Substitutions in a helical minibinder against ribosome-binding factor A

The starting design is a 69-residue minibinder that lays two helices against ribosome-binding factor A from Candidatus Peregrinibacteria.

Target sequence: MSKRPKMLASVIRDIISPVLRECPQECGIVSMTEVDVSDDFSHATIYISSFKETEVAIKYLKKRIPFLQRQVGAINRSRVPALRFKADERTERGNRIDELLR

Starting binder sequence: QSEETRFRIRLLRKYRQTGRNEIREDEREIREARRRGASEREIREKEREIREFQRDIRNFERNIRRLQQ

In silico complex, binder last:
């Protein structure tokens, strides 16, 4: 990622961090593992990891997208990317047995 | 309103400083590129990036002033 998309990724990370605490309690601790902003600033993918119920966390965060985009726009008015939340399957799968060796 | 406004001002100030730091990094990169004999096109591309960060900083400062009214 080049410098200006990296800066916008940092803005997005700062805006999303406080909202992670709002995820349902059943998810446990929810964290961001990566924020990727496209070079043309059109979209950003936020990778989420949680100990439990990551899909529940993703579903909650998707509902917050309009609020989150308004916050990004308040900081960086000309470059408000479309936000997409995805589970960080690499970290979650490495720490869980629910894959059962297959 | 005032907590949300304070949060926005805090982020704007943080990212104003980030822009300044990126400019300093670009200035160092230009000096290194000149020592290695890089093309004028490569140097001009970095100088353009500096101007883009300067523009970002001016926008952040304008937004801070608007929020403090």
């Amino acid at each position: 990622m080049s410098k200006r998309p990296k800066m916008l990724a940092s803005v997005i990370r700062d805006i999303i961090s406080p909202v992670l605490r709002e995820c349902p309690q059943e998810c446990g601790i929810v964290s961001m593992t990566e924020v990727d902003v496209s070079d043309d600033f059109s979209h950003a993918t936020i990778y989420i990891s949680s100990f439990k119920e990551t899909e529940v966390a993703i579903k909650y965060l998707k509902k917050r997208i309009p609020f989150l985009q308004r916050q990004v726009g308040a900081i960086n008015r000309s470059r408000v990317p479309a936000l997409r939340f995805k589970a960080d399957e690499r970290t979650e799968r490495g720490n869980r047995i629910d894959e059962l060796l297959r | 309103q005032s907590e949300e406004t304070r949060f926005r001002i805090r982020l704007l100030r943080k990212y104003r400083q980030t822009g300044r730091n990126e400019i300093r990094e670009d200035e160092r990169e230009i000096r290194e590129a000149r020592r290695r004999g890089a093309s004028e096109r490569e140097i001009r591309e970095k100088e353009r990036e500096i101007r883009e960060f300067q523009r970002d900083i001016r926008n952040f400062e304008r937004n801070i002033r608007r929020l403090q009214q």

All structures and outcomes described here come from computation, and none has been measured in an experiment.

At one end of the interface, the binder's Phe7, Arg8, Leu11 and Leu12, all in helix 1, cover a largely nonpolar target patch that includes Ile15, Ala74 and Ile75. In the middle, binder Tyr15 lies against target Met7, Ser10 and Val11, and binder Lys14 pairs with target Asp14. Helix 2 adds Phe53 and Phe60 beside target Met7. At the other end, acidic side chains from both binder helices surround the target's Lys3 and Arg4. Each step makes one or more substitutions in the parent sequence, meaning the best design so far, and is judged against it.

Step 1. F7V/L12I/E49L changes three binder residues: Phe7 rests on target Ile15, Leu12 on target Ile75, and Glu49 against target Lys3. According to the prediction, these substitutions make the binder much worse at holding the target. No reliable bound arrangement emerges, so there are no new contacts to inspect. Valine and isoleucine branch close to the backbone and suit helices less well than the residues they replace, which may add to the loss of an aromatic ring and of an acid near Lys3. The parent sequence stays.

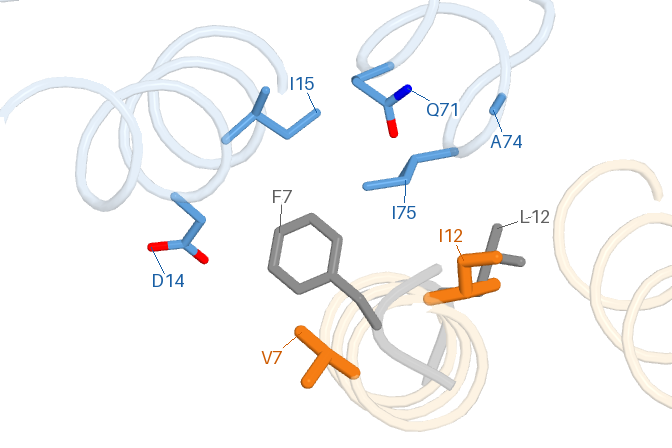
L12I and F7V near target Asp14, Ile15, Gln71, Ala74 and Ile75, with old side chains in gray, new ones in orange and target residues in blue. These views use one predicted model apiece and draw its polar contacts as dashes; a bond that most other predictions lack is treated as absent in the text.

Step 2. N59D replaces an asparagine in binder helix 2 that has no lasting contact with the target. In the N59D variant, the predicted association with the target is stronger than in the parent sequence. Asp59 makes no lasting contact either, so the contacts do not explain the gain. An extra negative charge might complement this basic face of the target from a distance, or steady an arginine-rich binder helix. N59D is carried forward.

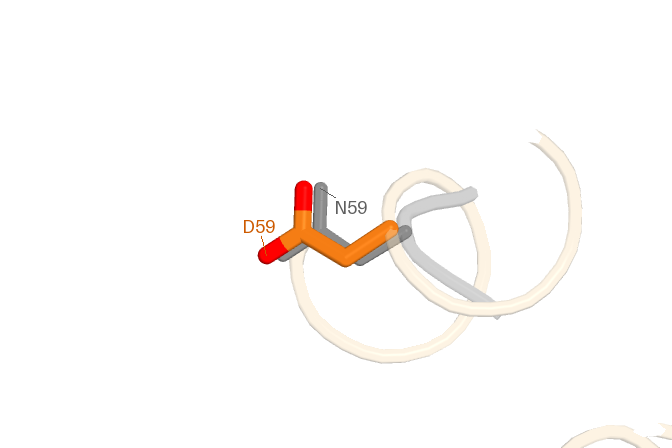
N59D, with no target residue near enough to be drawn.

Step 3. L12N/D26Y alters binder Leu12, which sits against target Ile75, and binder Asp26, which forms a salt bridge with target Lys3. The takeaway for this pair is that predicted binding deteriorates sharply. Asn12 only grazes Ile75, and Tyr26 hydrogen-bonds to the backbone of Lys3 in place of the charge pair. Binder Glu49 shifts from Lys3 to target Ser2, and binder Leu11 leaves target Ile15. The new hydrogen bonds probably cannot repay the loss of both nonpolar cover and a salt bridge. Neither substitution is kept.

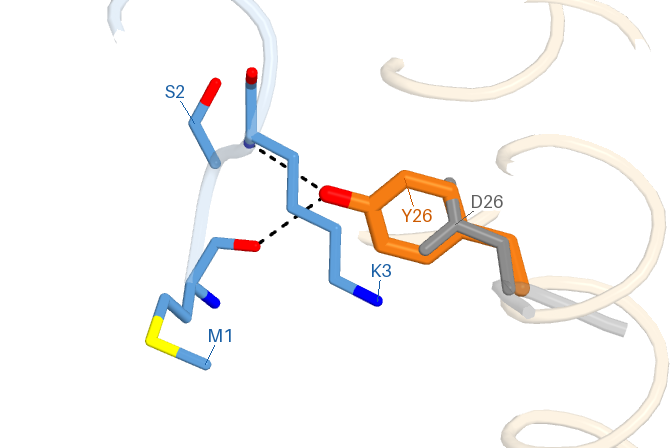
D26Y beside target Met1, Ser2 and Lys3.

Step 4. Y15F/R66K involves binder Tyr15, which touches target Met7, Ser10 and Val11 and hydrogen-bonds to Asp14 and the backbone of Ser10 and Val11. Binder Arg66 lies near the like-charged target Arg77. One would expect this variant to bind far more weakly than the parent sequence. Phe15 lies against Ser10, Val11 and Asp14, but the hydrogen bonds and the Met7 contact are gone, while Lys66 remains a positive charge near Arg77. The missing hydroxyl is the likelier cause, since it ties the ring to polar groups on the target helix, although it is not tested alone. The parent sequence is retained.

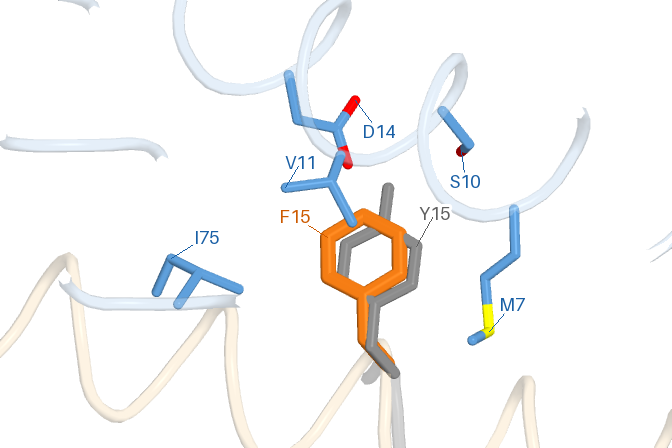
Y15F among target Met7, Ser10, Val11, Asp14 and Ile75.

Step 5. R8Q/R66K pairs the same substitution near target Arg77 with one at binder Arg8, which hydrogen-bonds to target Gln71 and lies across Ala74 and Ile75. The sequence containing both is predicted to bind about as tightly as the parent sequence. Gln8 keeps the Gln71 hydrogen bond and the Ala74 contact, but loses Ile75. Position 8 appears not to need a positive charge, and the tolerance of Lys66 here points further toward Y15F as the problem in step 4. Nothing is carried forward.

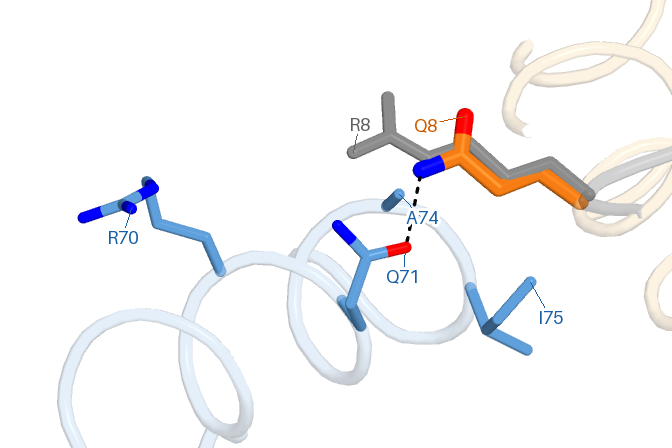
R8Q beside target Arg70, Gln71, Ala74 and Ile75.

Step 6. R8K/E52L changes binder Arg8, the partner of target Gln71, Ala74 and Ile75, and binder Glu52, which lies along target Arg4 and forms a salt bridge with it. For R8K/E52L, computed binding holds roughly steady. Lys8 retains only Ala74, and Leu52 stays against Arg4 without the charge pair. Binder Phe7 and Leu11 lose contacts on the nonpolar patch, and binder Arg55 comes near the like-charged Arg4. Neither the Gln71 hydrogen bond nor this salt bridge seems essential, though opposing effects could be cancelling. The parent sequence stands.

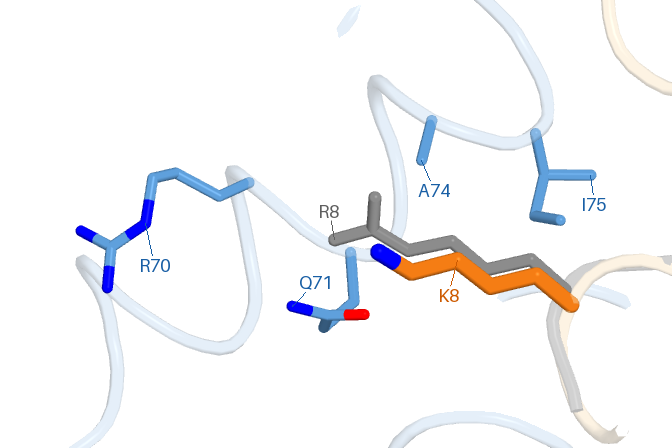
R8K beside target Arg70, Gln71, Ala74 and Ile75.

Step 7. F7W enlarges the binder ring that rests on target Ile15. According to the prediction, this makes the binder worse at holding the target. Trp7 merely brushes target Asp14, and both it and binder Leu11 are out of contact with Ile15. A new hydrogen bond from binder Asn63 to the backbone of target Ala74 does not make up the difference. The larger ring probably fits this edge of the patch poorly, and Phe7 stays.

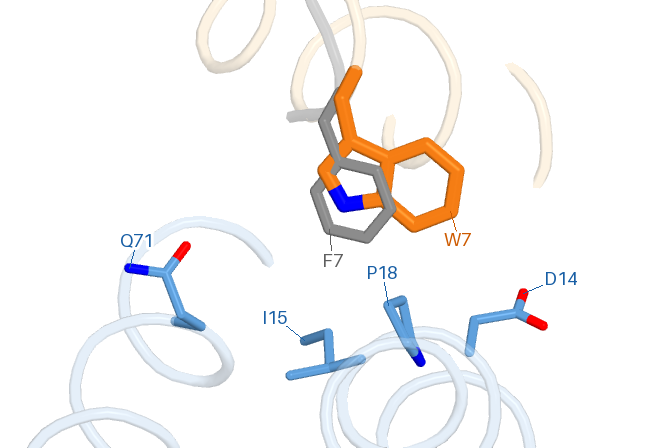
F7W near target Asp14, Ile15, Pro18 and Gln71.

Step 8. R8V/K14Y/E22D spans binder helix 1, where Arg8 meets target Gln71, Ala74 and Ile75, Lys14 forms a salt bridge with target Asp14, and Glu22 lies against target Lys3. In this variant, the modelled association is much weaker than in the parent sequence. The binder finds no dependable position on the target. Removing the partner of Asp14 while shortening two other interface side chains may be too much at once, but the blame cannot be divided. The set is dropped.

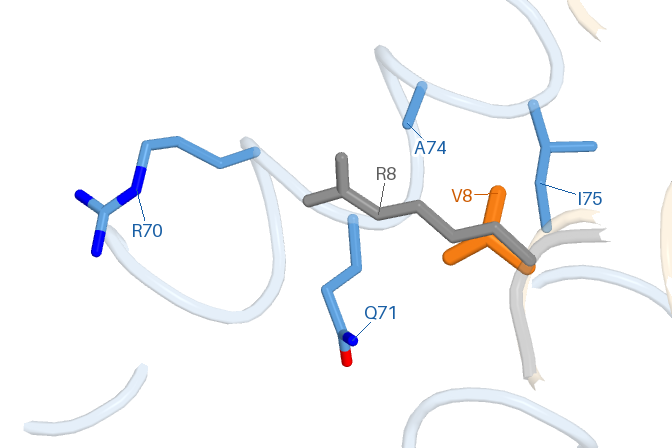
R8V with target Arg70, Gln71, Ala74 and Ile75.

Step 9. E22K/E49F/D56N replaces binder Glu22 and Glu49, which flank target Lys3, and binder Asp56, which forms a salt bridge with target Arg4. The takeaway is that predicted binding deteriorates severely. Again no trustworthy complex is obtained. Removing three acids and adding a lysine plausibly erodes the attraction to the target's basic end. The parent sequence is unchanged.

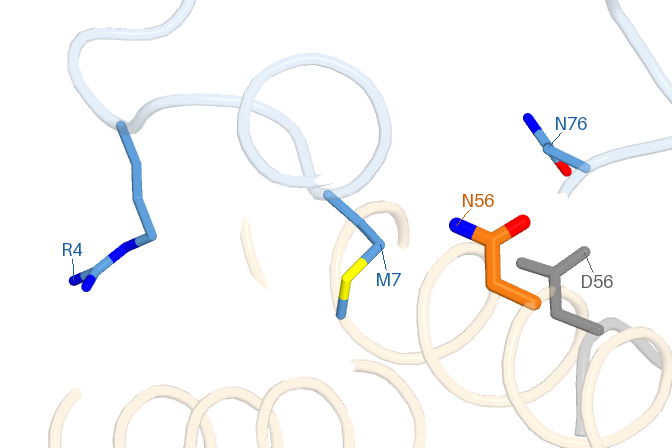
D56N with target Arg4, Met7 and Asn76.

Step 10. E25M/E29W exchanges binder Glu25, now only in passing contact with target Lys3, and binder Glu29, which forms a salt bridge with it. One would expect this variant to bind more weakly than the parent sequence. Met25 is just as marginal a contact, Trp29 has no stable partner, and binder Lys46 now lies close to Lys3. The likely cost is a less negative setting for that lysine, with no useful packing in return. Both glutamates remain.

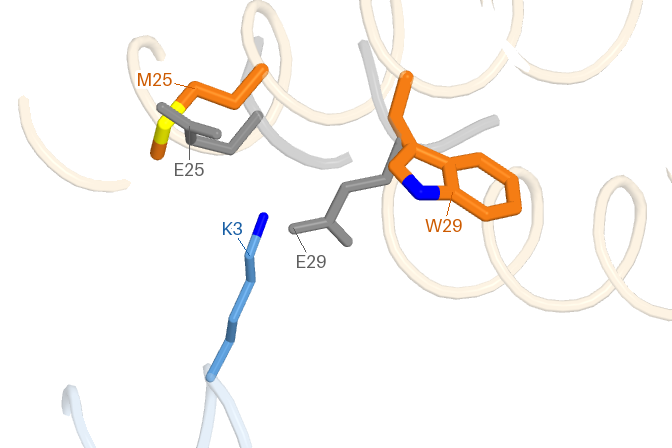
E25M and E29W near target Lys3.

Step 11. G19A/E52L alters binder Gly19, which only skims target Met7, and binder Glu52, a salt-bridge partner of target Arg4. The sequence containing them is predicted to bind more tightly than the parent sequence. Ala19 still only skims Met7, and Leu52 lies against Arg4, so no new contact accounts for the gain. Alanine may stabilize helix 1 better than glycine, and leucine can cover the nonpolar stem of the arginine. Since E52L also appears in the neutral step 6, its own share is uncertain. Both are carried forward.

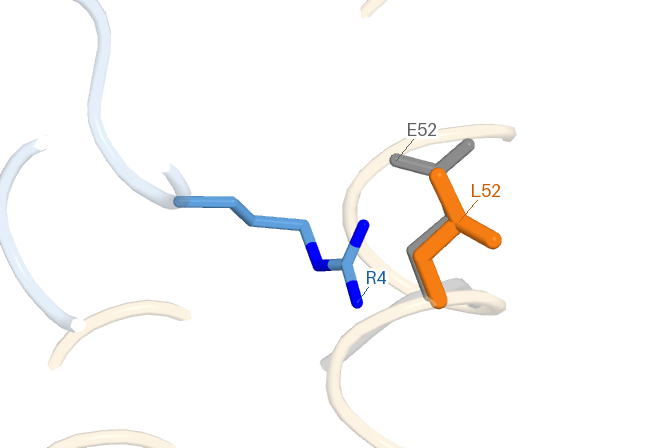
E52L beside target Arg4.

Step 12. L12N/E22N/D26Y revisits binder Leu12, on target Ile75, and Asp26, paired with target Lys3, and adds Glu22, which also touches Lys3. For this trio, computed binding deteriorates relative to the parent sequence. Asn12 hardly reaches Ala74 or Ile75, while Asn22 and Tyr26 lie against Lys3 without offering it a charge. Binder Phe7, Arg8 and Glu49 also lose contacts, and binder Arg62 approaches target Arg77. As in step 3, thinner nonpolar cover and fewer acids are the probable reasons. The substitutions are discarded.

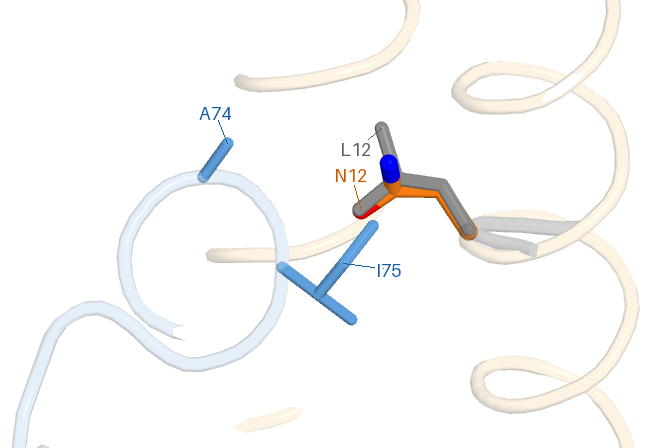
L12N beside target Ala74 and Ile75.

Step 13. R8L/T18V/R62A changes binder Arg8, which hydrogen-bonds to target Gln71 and touches Ala74; Thr18, which rests on target Met7; and Arg62, which has no lasting contact. According to the prediction, the set makes the binder better at holding the target. Leu8 lies across Gln71, Ala74 and Ile75, Val18 stays on Met7, and Ala62 remains out of contact. Binder Asn63 gains a hydrogen bond to the Ile75 backbone, although binder Leu11 leaves Ile75. Nonpolar side chains plausibly suit both patches, and removing Arg62 may ease repulsion from target Arg77, but no single substitution can be credited. All three are carried forward.

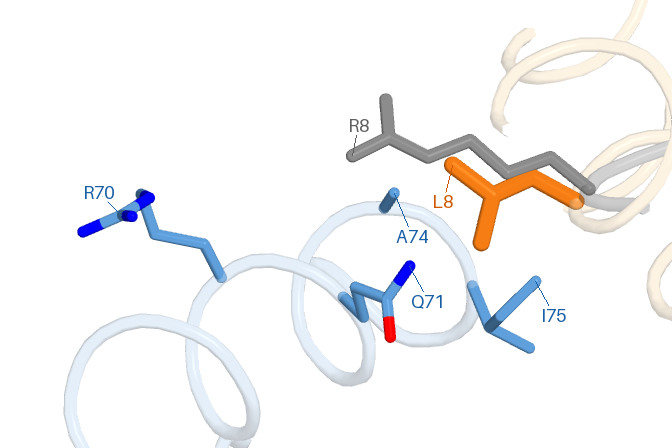
R8L against target Arg70, Gln71, Ala74 and Ile75.

Step 14. F60L shrinks a binder side chain that now spans target Met7 and Ile75. In the F60L variant, the predicted association is weaker than in the parent sequence. Leu60 loses Met7 and only just reaches Ile75. It appears too small to join these two nonpolar residues, which lie on different target helices. Phe60 is kept.

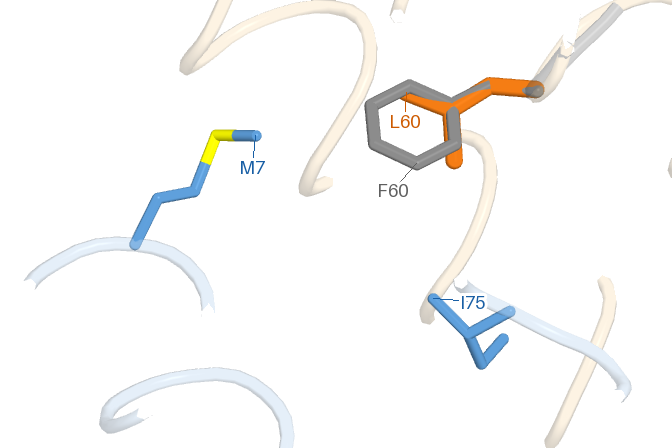
F60L with target Met7 and Ile75.

Step 15. V18I/D26N/F60W alters binder Val18, on target Met7; Asp26, paired with target Lys3; and Phe60, between Met7 and Ile75. The takeaway is a large drop in predicted binding. Ile18 and Trp60 both touch Met7, and Trp60 trades packing against Ile75 for hydrogen bonds to its backbone and to target Asn76. Asn26 scarcely meets Lys3, and binder Glu49 loses it too. The lost salt bridge, the bulkier ring or both may be responsible. The parent sequence stays.

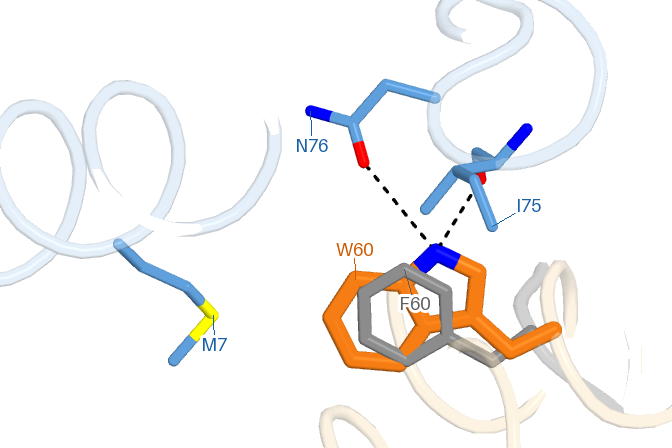
F60W beside target Met7, Ile75 and Asn76.

Step 16. L12V/E22R replaces binder Leu12, against target Ile75, and binder Glu22, against target Lys3. One would expect this variant to bind less tightly than the parent sequence. Both new residues keep those partners, and binder Leu11 regains Ile75, but Leu8 leaves target Ala74 and Tyr15 loses a hydrogen bond to target Ser10. An arginine beside Lys3 is probably unfavorable, and valine may alter how helix 1 sits. Neither is adopted.

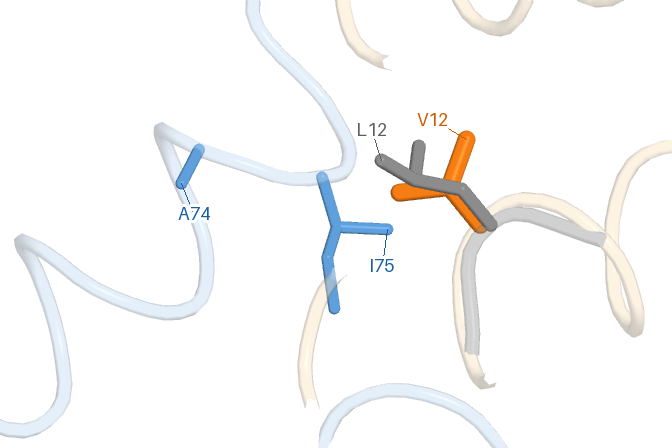
L12V beside target Ala74 and Ile75.

Step 17. E22A/N63L changes binder Glu22, beside target Lys3, and binder Asn63, which hydrogen-bonds to the backbone of target Ala74 and Ile75 and touches Arg77. The sequence containing them is predicted to bind more loosely than the parent sequence. Ala22 makes little contact with Lys3, though binder Glu25 and Asp26 close in on it, and Leu63 keeps only Arg77. Binder Phe60 loses target Met7, and Leu8 loses target Gln71. Leucine cannot replace the amide's hydrogen bonds, which may matter alongside the missing acid. The pair is dropped.

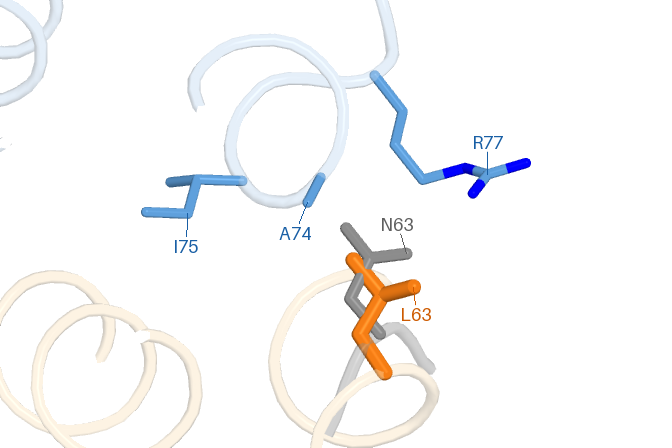
N63L near target Ala74, Ile75 and Arg77.

Step 18. N63Y changes only binder Asn63, with its hydrogen bonds to the Ala74 and Ile75 backbone and its contact with target Arg77. For N63Y, computed binding deteriorates greatly. Tyr63 rests on Ala74 without those interactions, and binder Phe60 again loses target Met7. A small amide seems suited to the exposed backbone at the end of this target helix, whereas a large ring may push binder helix 2 out of place. Asn63 is retained.

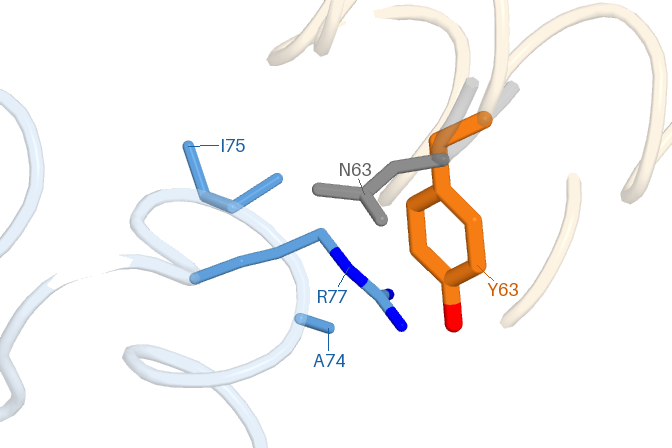
N63Y near target Ala74, Ile75 and Arg77.

The best design overall is the one from step 13. It carries R8L/T18V/G19A/E52L/N59D/R62A, has a confidently modelled interface, and is predicted to bind far better than the starting design.

Final binder sequence: QSEETRFLIRLLRKYRQVARNEIREDEREIREARRRGASEREIREKEREIRLFQRDIRDFEANIRRLQQ

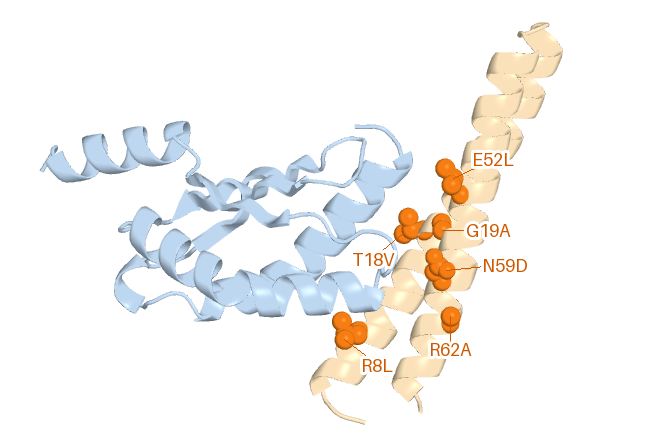
The whole final complex, with the target in pale blue, the binder in pale orange and side chains that differ from the start as orange spheres.

For this target, the predictions favor a nonpolar core held by a few well-placed polar groups. Binder Leu8 and Leu12 cover the patch around target Ile75, and Val18, Phe53 and Phe60 surround target Met7. Phenylalanine does better than leucine at position 60, and better than tryptophan at position 7, where it finally rests on target Pro18. Binder Tyr15 supplies a ring and a hydroxyl to target Ser10, Val11 and Asp14, with Lys14 pairing with Asp14, and Asn63 supplies a small amide to the backbone of target Ala74 and Ile75.

The target's basic end favors binder acids: Glu22, Glu25, Asp26, Glu29 and Glu49 around Lys3, and Asp56 at Arg4, where position 52 accepts leucine. Away from close contact, Asp59 helps on its own, while Ala19 and Ala62 arrive only within favorable combinations. The predictions argue against stripping acids from around Lys3 or adding positive charge there, replacing Leu12 with a polar or beta-branched residue, removing the Tyr15 hydroxyl, and placing bulk at position 63. Except for the last, these cautions rest on combined substitutions and are correspondingly less certain.